A binder at this site has to satisfy charged and nonpolar chemistry at once, because arginines and glutamates lie close to leucines, isoleucines and valines on a largely helical surface. The target is an HTH araC/xylS-type domain-containing protein from an unclassified Paenibacillus, and the binder is a nanobody. All structures and binding effects here are computed, and none is measured.

Target sequence: MDWLARMNRAMDYIEMNLTEEIEVDKVAQKACCSSHQFLRMFSYITNVTLTEYIRRRRLTLAAIDLQNNKAKVIDIAFKYGYESPVIFVRAFQLMHGVTPAKVRQEVIELKAYPRLSFHN

Starting nanobody: QVQLVESGGGLVQAGGSLRLSCAASGRTFYIGEMAWFRQAPGKEREFVAAVEWSGSTYYADSVKGRFTISRDNAKNTVFLQMNSLKPEDTAVYYCAAEDEFSLSLFNGEFDYWGQGTQVTVSS

Predicted starting complex, target first:
Amino acid sequence: MDWLARMNRAMDYIEMNLTEEIEVDKVAQKACCSSHQFLRMFSYITNVTLTEYIRRRRLTLAAIDLQNNKAKVIDIAFKYGYESPVIFVRAFQLMHGVTPAKVRQEVIELKAYPRLSFHN
Amino acid sequence: QVQLVESGGGLVQAGGSLRLSCAASGRTFYIGEMAWFRQAPGKEREFVAAVEWSGSTYYADSVKGRFTISRDNAKNTVFLQMNSLKPEDTAVYYCAAEDEFSLSLFNGEFDYWGQGTQVTVSS
């Protein structure tokens, strides 16, 4: 399996588990490298840390969920791994510039962070 | 495994400026987001500002336009430039840092905290 295929396996694992606990060791195993090697390589290639990428992805998907369904804000917070709705609302507002409640009530254009994939 | 040490606190008159620094030492290769929090007597600890390794910054509404967060990734040091200080800014200021290696941090919590530095703004 070539290097690009290994990296994309790791990205598939991350994306499939955005609503679950993600372990760095398991992400790195999908790329057939150590956690240290994966974290260094990811930051070098993408110019963001793995934790920043996952944070961006989770909050993007949370915004989509808020616009597309009637689930409670507390349930969306727990879906994306936040231990409390207070922490989630703060993180959401810091990234998106608006509250989850406002996103639910209005058609608002938000900055979306798409998934990453690696190509030749 | 990471120690955070704040400096730069002190007494200043309202309208004045202070610059806080926080240096991380130890196993710092995996430091992700860094942040400042503050706690006034009898109040809960509150978020002030954060900066990602990538340089993206975030501010509480109460400090926007007055405070500037920055970081030096080579030195694993975060700074908080505090201008136009008000008596309401009086608090102990805490530095916090995310450990990228620990996946529990993906829920918005910080793994490492400093001991704090006192900022006092007099009228």
């Amino acid at each position: 399996m070539d290097w690009l295929a290994r990296m994309n396996r790791a990205m598939d694992y991350i994306e499939m588990n955005l609503t679950e606990e993600i372990e760095v060791d398991k992400v790195a195993q999908k790329a057939c490298c150590s956690s240290h090697q994966f974290l260094r390589m990811f930051s070098y290639i993408t110019n963001v840390t793995l934790t920043e990428y996952i944070r961006r992805r989770r909050l993007t998907l949370a915004a989509i969920d808020l616009q597309n369904n009637k689930a409670k804000v507390i349930d969306i917070a727990f879906k994306y791994g936040y231990e409390s709705p207070v922490i989630f609302v703060r993180a959401f507002q810091l990234m998106h510039g608006v509250t989850p409640a406002k996103v639910r009530q209005e058609v608002i254009e938000l900055k979306a962070y798409p998934r990453l994939s690696f190509h030749n | 495994q990471v120690q955070l040490v704040e400096s730069g606190g002190g007494l200043v008159q309202a309208g004045g400026s202070l610059r806080l620094s926080c240096a991380a030492s130890g196993r710092t290769f995996y430091i992700g987001e860094m942040a400042w929090f503050r706690q006034a007597p009898g109040k809960e600890r509150e978020f002030v500002a954060a900066v990602e390794w990538s340089g993206s910054t975030y501010y509480a509404d109460s400090v926007k336009g007055r405070f500037t967060i920055s970081r030096d990734n080579a030195k694993n040091t975060v700074f908080l430039q505090m201008n136009s200080l008000k008596p309401e800014d009086t608090a102990v200021y805490y530095c916090a840092a995310e450990d990228e290696f620990s996946l529990s941090l993906f829920n918005g919590e910080f793994d490492y905290w400093g001991q704090g530095t006192q900022v006092t703004v007099s009228s």

Numbering is sequential along each chain, not by an antibody scheme. Substitutions are always in the binder, and each candidate is compared with the parent, the best design so far.

The first candidate, Y59D/L103S, sharply decreases predicted affinity and has no reliable pose. In the parent, CDR2 residue Y59 only grazes target L94, while L103 in CDR3 rests against target I22, E23 and V24. Serine probably covers that patch poorly, though the new charge at 59 may also matter.

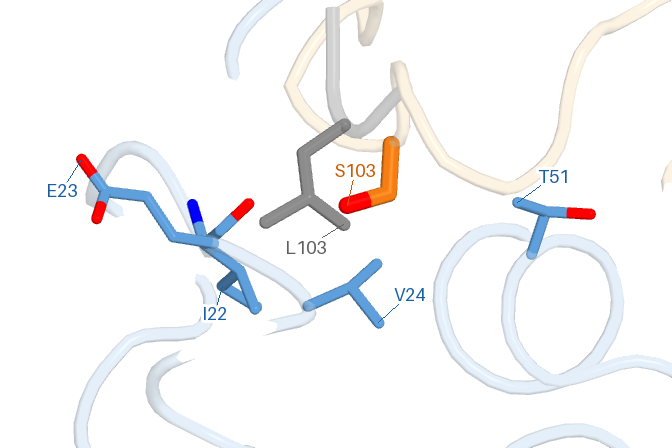
L103S overlaid on the parent's pose near target I22, E23, V24 and T51, with the old side chain gray, the new one orange and target residues blue. Each close-up shows one of several predicted models, with close polar atoms joined by dashes; the text follows the consensus of the predictions, so the two can differ.

With Y30H/W53L, predicted affinity falls steeply and the pose becomes uncertain. The parent's Y30, in CDR1, hydrogen-bonds to target H36 and touches L39, and its W53, in CDR2, spreads over target S43, N47, V48 and T49. Both replacements are smaller, so either could leave surface uncovered.

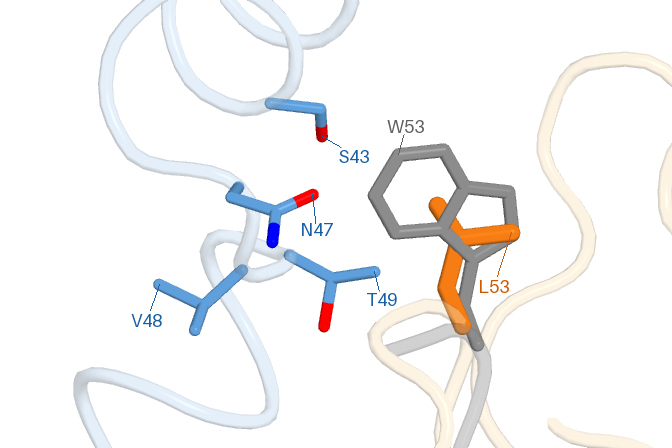
W53L beside target S43, N47, V48 and T49.

S54D/L103V also brings a large decrease in predicted affinity, without a dependable pose. Binder S54 hydrogen-bonds to target E52, which an aspartate would be expected to repel. Valine keeps 103 nonpolar but shortens its reach. The two effects cannot be separated.

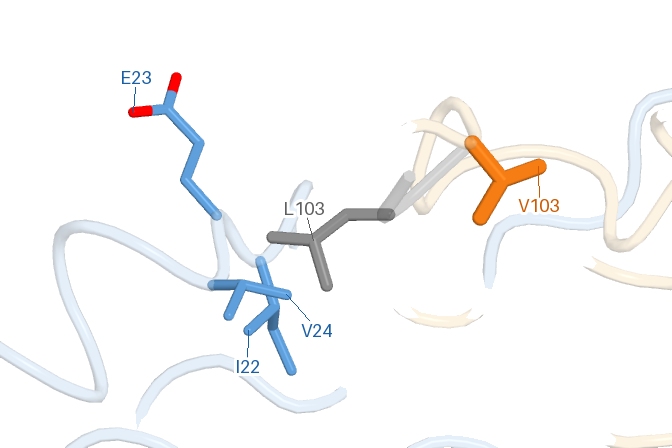
L103V overlaid on the parent's pose near target I22, E23 and V24.

For W53V/E98T, predicted affinity decreases greatly and no convincing complex emerges. Beyond removing the broad indole, the pair gives up E98 in CDR3, which hydrogen-bonds to target T51 and forms a salt bridge with target R55. A short, neutral threonine cannot supply that bridge.

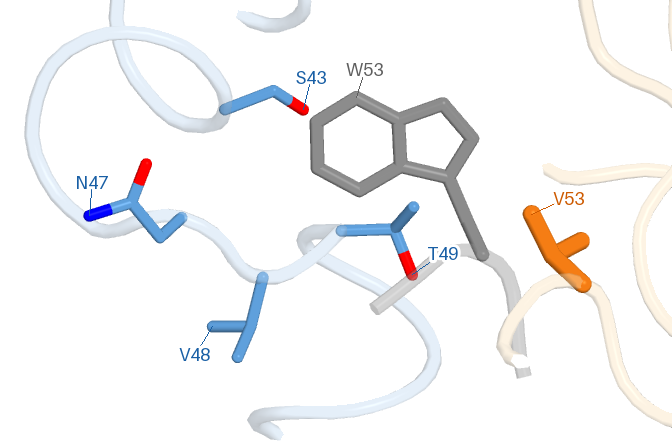
W53V beside target S43, N47, V48 and T49.

S56T/F106L increases predicted affinity. In CDR2, S56 only brushes target E52 and R56, whereas threonine hydrogen-bonds to both, perhaps because branching steadies its hydroxyl. In CDR3, F106 has no lasting contact, whereas leucine settles against target T51 and I54. Either may contribute, and this candidate becomes the parent.

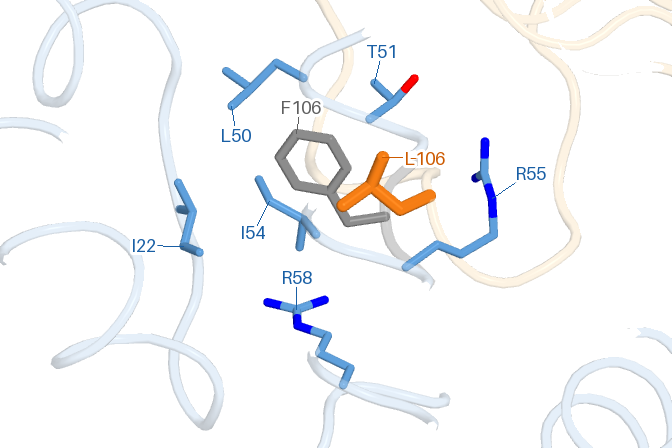
F106L among target I22, L50, T51, I54, R55 and R58.

S54H alone causes a large drop in predicted affinity. Histidine keeps serine's contact with target V48, reaches S43 and hydrogen-bonds to N47, but the bond to target E52 disappears. Binder W53 also loses target N47 and T49. The ring seems to gain its contacts at its neighbour's expense.

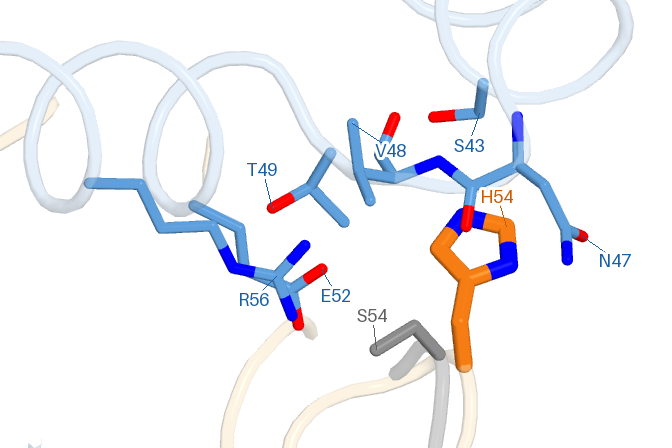
S54H near target S43, N47, V48, T49, E52 and R56.

Predicted affinity decreases markedly with Y58M/S104V. Methionine in CDR2 still meets target L94, as tyrosine does, and valine in CDR3 turns a glancing contact with target E21 into a closer one. Binder L105 gains target T51, but L103 leaves target I22 and V24. A shifted CDR3 may be the cost, although neither substitution is tested alone.

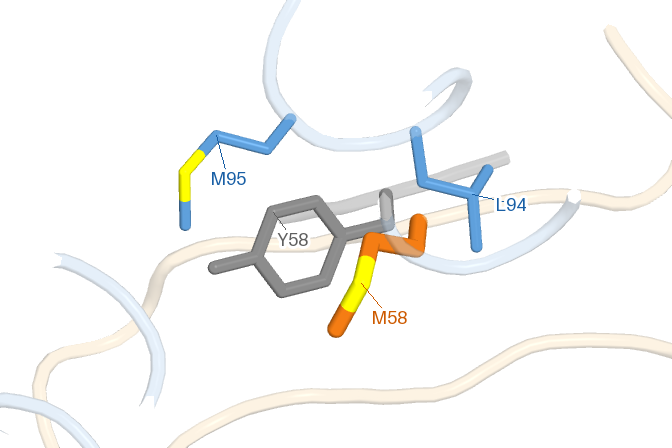
Y58M beside target L94 and M95.

Y30L strongly decreases predicted affinity and leaves the pose unresolved. Leucine can neither make tyrosine's hydrogen bond to target H36 nor offer a flat ring to H36 and L39. This parent appears to depend on at least one of those features.

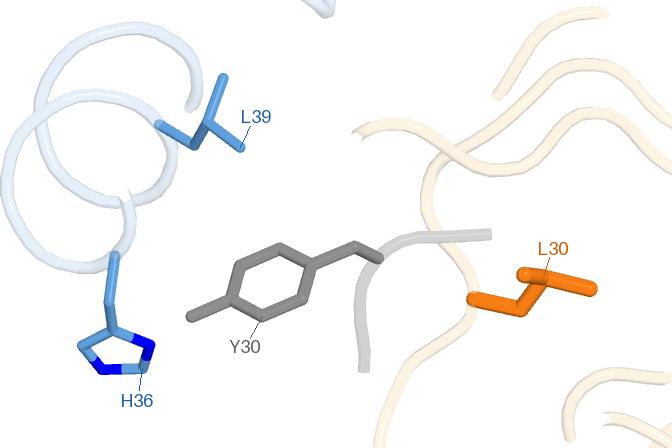
Y30L overlaid on the parent's pose near target H36 and L39.

With L105G/L106A, predicted affinity increases. L105 has no consistent contact, while the glycine backbone hydrogen-bonds to target R55. Alanine at 106 keeps target I54 and releases T51. Smaller side chains may let CDR3 approach more closely: binder N107 now engages target R58 and G81. In CDR1, I31 gains target T49 as Y30 leaves target H36 and L39. Both substitutions carry forward.

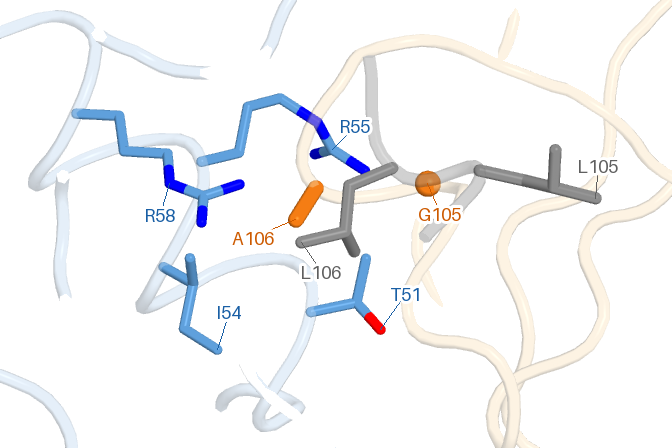
L105G and L106A near target T51, I54, R55 and R58.

A106P produces a steep decrease in predicted affinity. Proline lies against target R55 instead of I54, and its constrained backbone plausibly reshapes the loop. Binder Y30 recovers its earlier contacts, but I31 loses target T49 and binder T56 loses its bond to target E52.

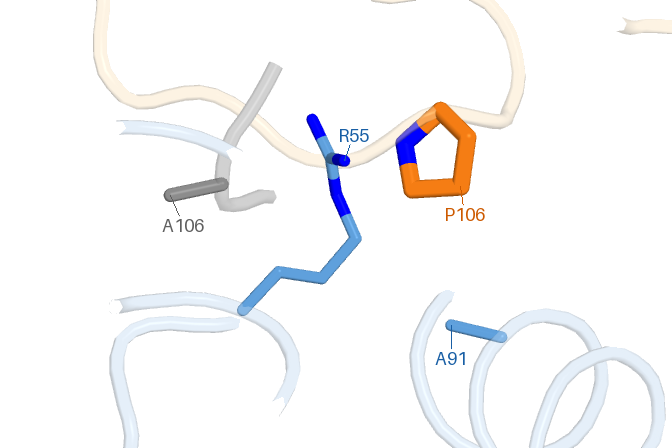
A106P near target R55 and A91, with the parent overlaid on the new pose.

Predicted affinity increases with Y30F/N107R. Neither tyrosine nor phenylalanine at 30 holds a stable contact here. N107 hydrogen-bonds to target R58 and the backbone of Y80 and G81, whereas arginine only rests on G81, so the local contacts do not explain the gain. Elsewhere, binder F29 picks up target H36 and L39, and L103 reaches target I54. This candidate is the new parent.

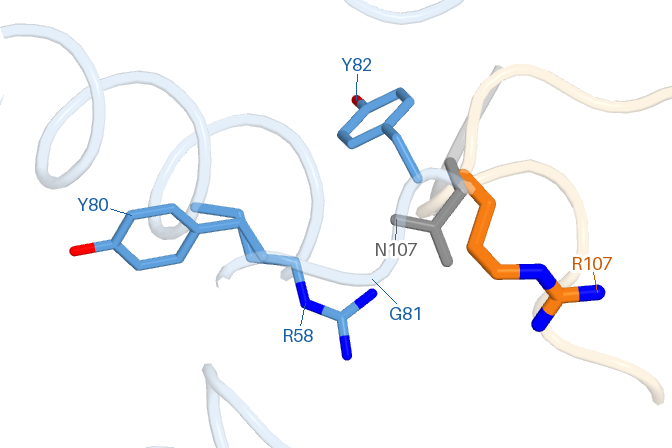
N107R near target R58, Y80, G81 and Y82.

S54Y/A106G decreases predicted affinity substantially, with no trustworthy pose. Tyrosine puts a bulky ring where serine fits against target V48 and E52, recalling S54H. Glycine removes the methyl group that touches target I54 and may loosen CDR3. Either could be responsible.

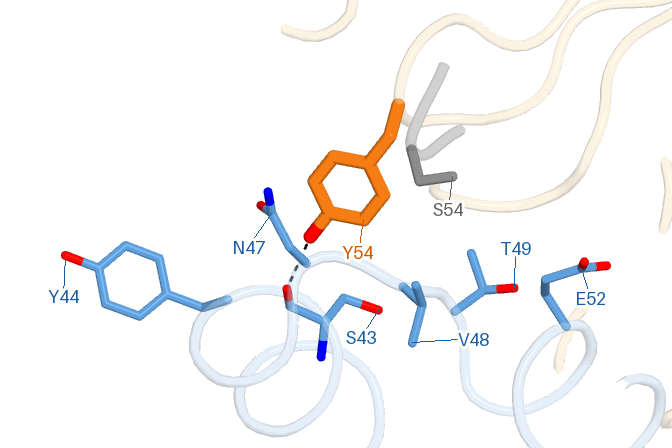
S54Y near target S43, Y44, N47, V48, T49 and E52.

Under R107Y, predicted affinity falls sharply and the binder cannot be placed with confidence. Arginine lies against target G81, in a loop. A broad, rigid ring may not fit a space that accepts both asparagine and the flexible arginine.

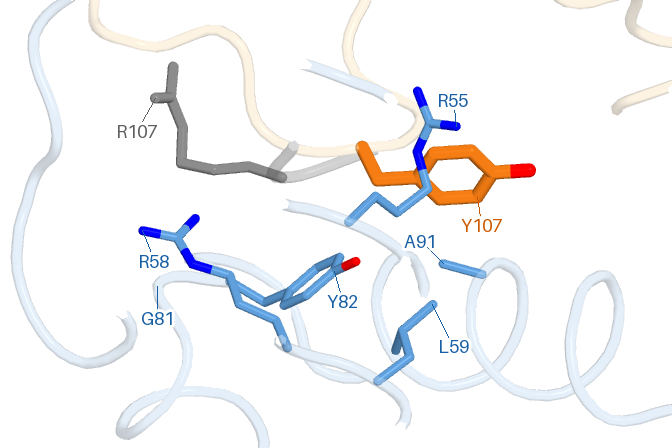
R107Y overlaid on the parent's pose near target R55, R58, L59, G81, Y82 and A91.

E33D, in CDR1, increases predicted affinity. The shorter acid keeps the salt bridge to target R55, despite now lying near the like charge of target E52. Binder E52 gains a salt bridge to target R56, and W53 adds contact with target V48 and a backbone hydrogen bond to target E52. Better seating of CDR2 seems to outweigh F29 leaving target H36 and L39, and L103 leaving target E23. The substitution is kept.

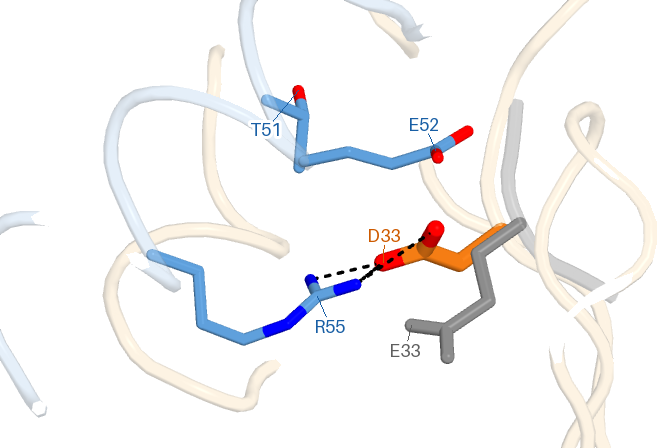
E33D beside target T51, E52 and R55.

Y58L/G105K greatly decreases predicted affinity and yields no credible pose. Leucine replaces the ring lying on target L94. Lysine adds bulk and positive charge where the glycine backbone bonds to target R55, so repulsion is plausible, though not isolated.

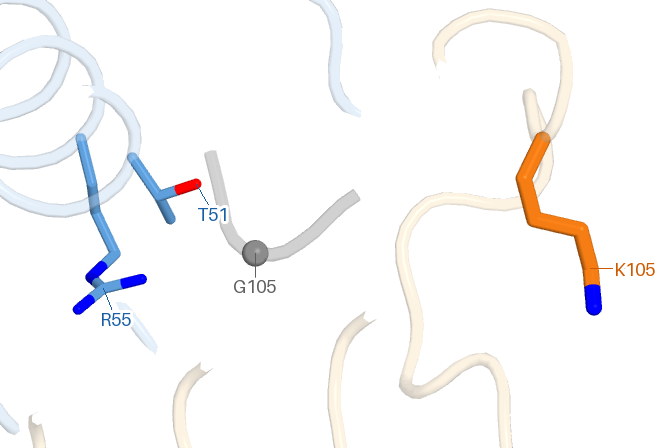
G105K overlaid on the parent's pose near target T51 and R55.

The best design overall is the E33D candidate, which differs from the start by Y30F/E33D/S56T/L105G/F106A/N107R. Its predicted affinity is much higher, and its interface is modelled with confidence.

Final nanobody: QVQLVESGGGLVQAGGSLRLSCAASGRTFFIGDMAWFRQAPGKEREFVAAVEWSGTTYYADSVKGRFTISRDNAKNTVFLQMNSLKPEDTAVYYCAAEDEFSLSGARGEFDYWGQGTQVTVSS

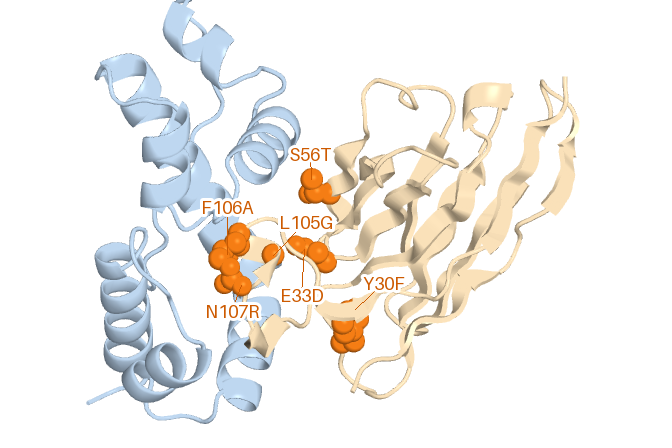
The final complex, with the target pale blue, the binder pale orange and side chains that differ from the start as orange spheres.

The predictions favor a binder organized around the target helix bearing T51, E52, I54, R55 and R56. Acids at binder 33 and 52 pair with its arginines, with aspartate preferred at 33, and E98 bonds to target T51. Small hydroxyl side chains suit 54 and 56. In CDR3, glycine at 105 with alanine at 106 brings the backbone to target R55, and arginine is accommodated at 107.

Around this polar centre, the predictions favor keeping W53 across target S43 and N47 to T49, L103 against target I22, V24 and I54, and Y58 on target L94, although these are changed only in pairs. Untested binder F101 covers target S35, H36 and L39, while framework F37 and F47 meet target R90. An aromatic residue at 30 is the safer choice, even where it makes no direct contact. The models argue against rings at 54, proline at 106 and tyrosine at 107, and more tentatively against an acid at 54 or lysine at 105.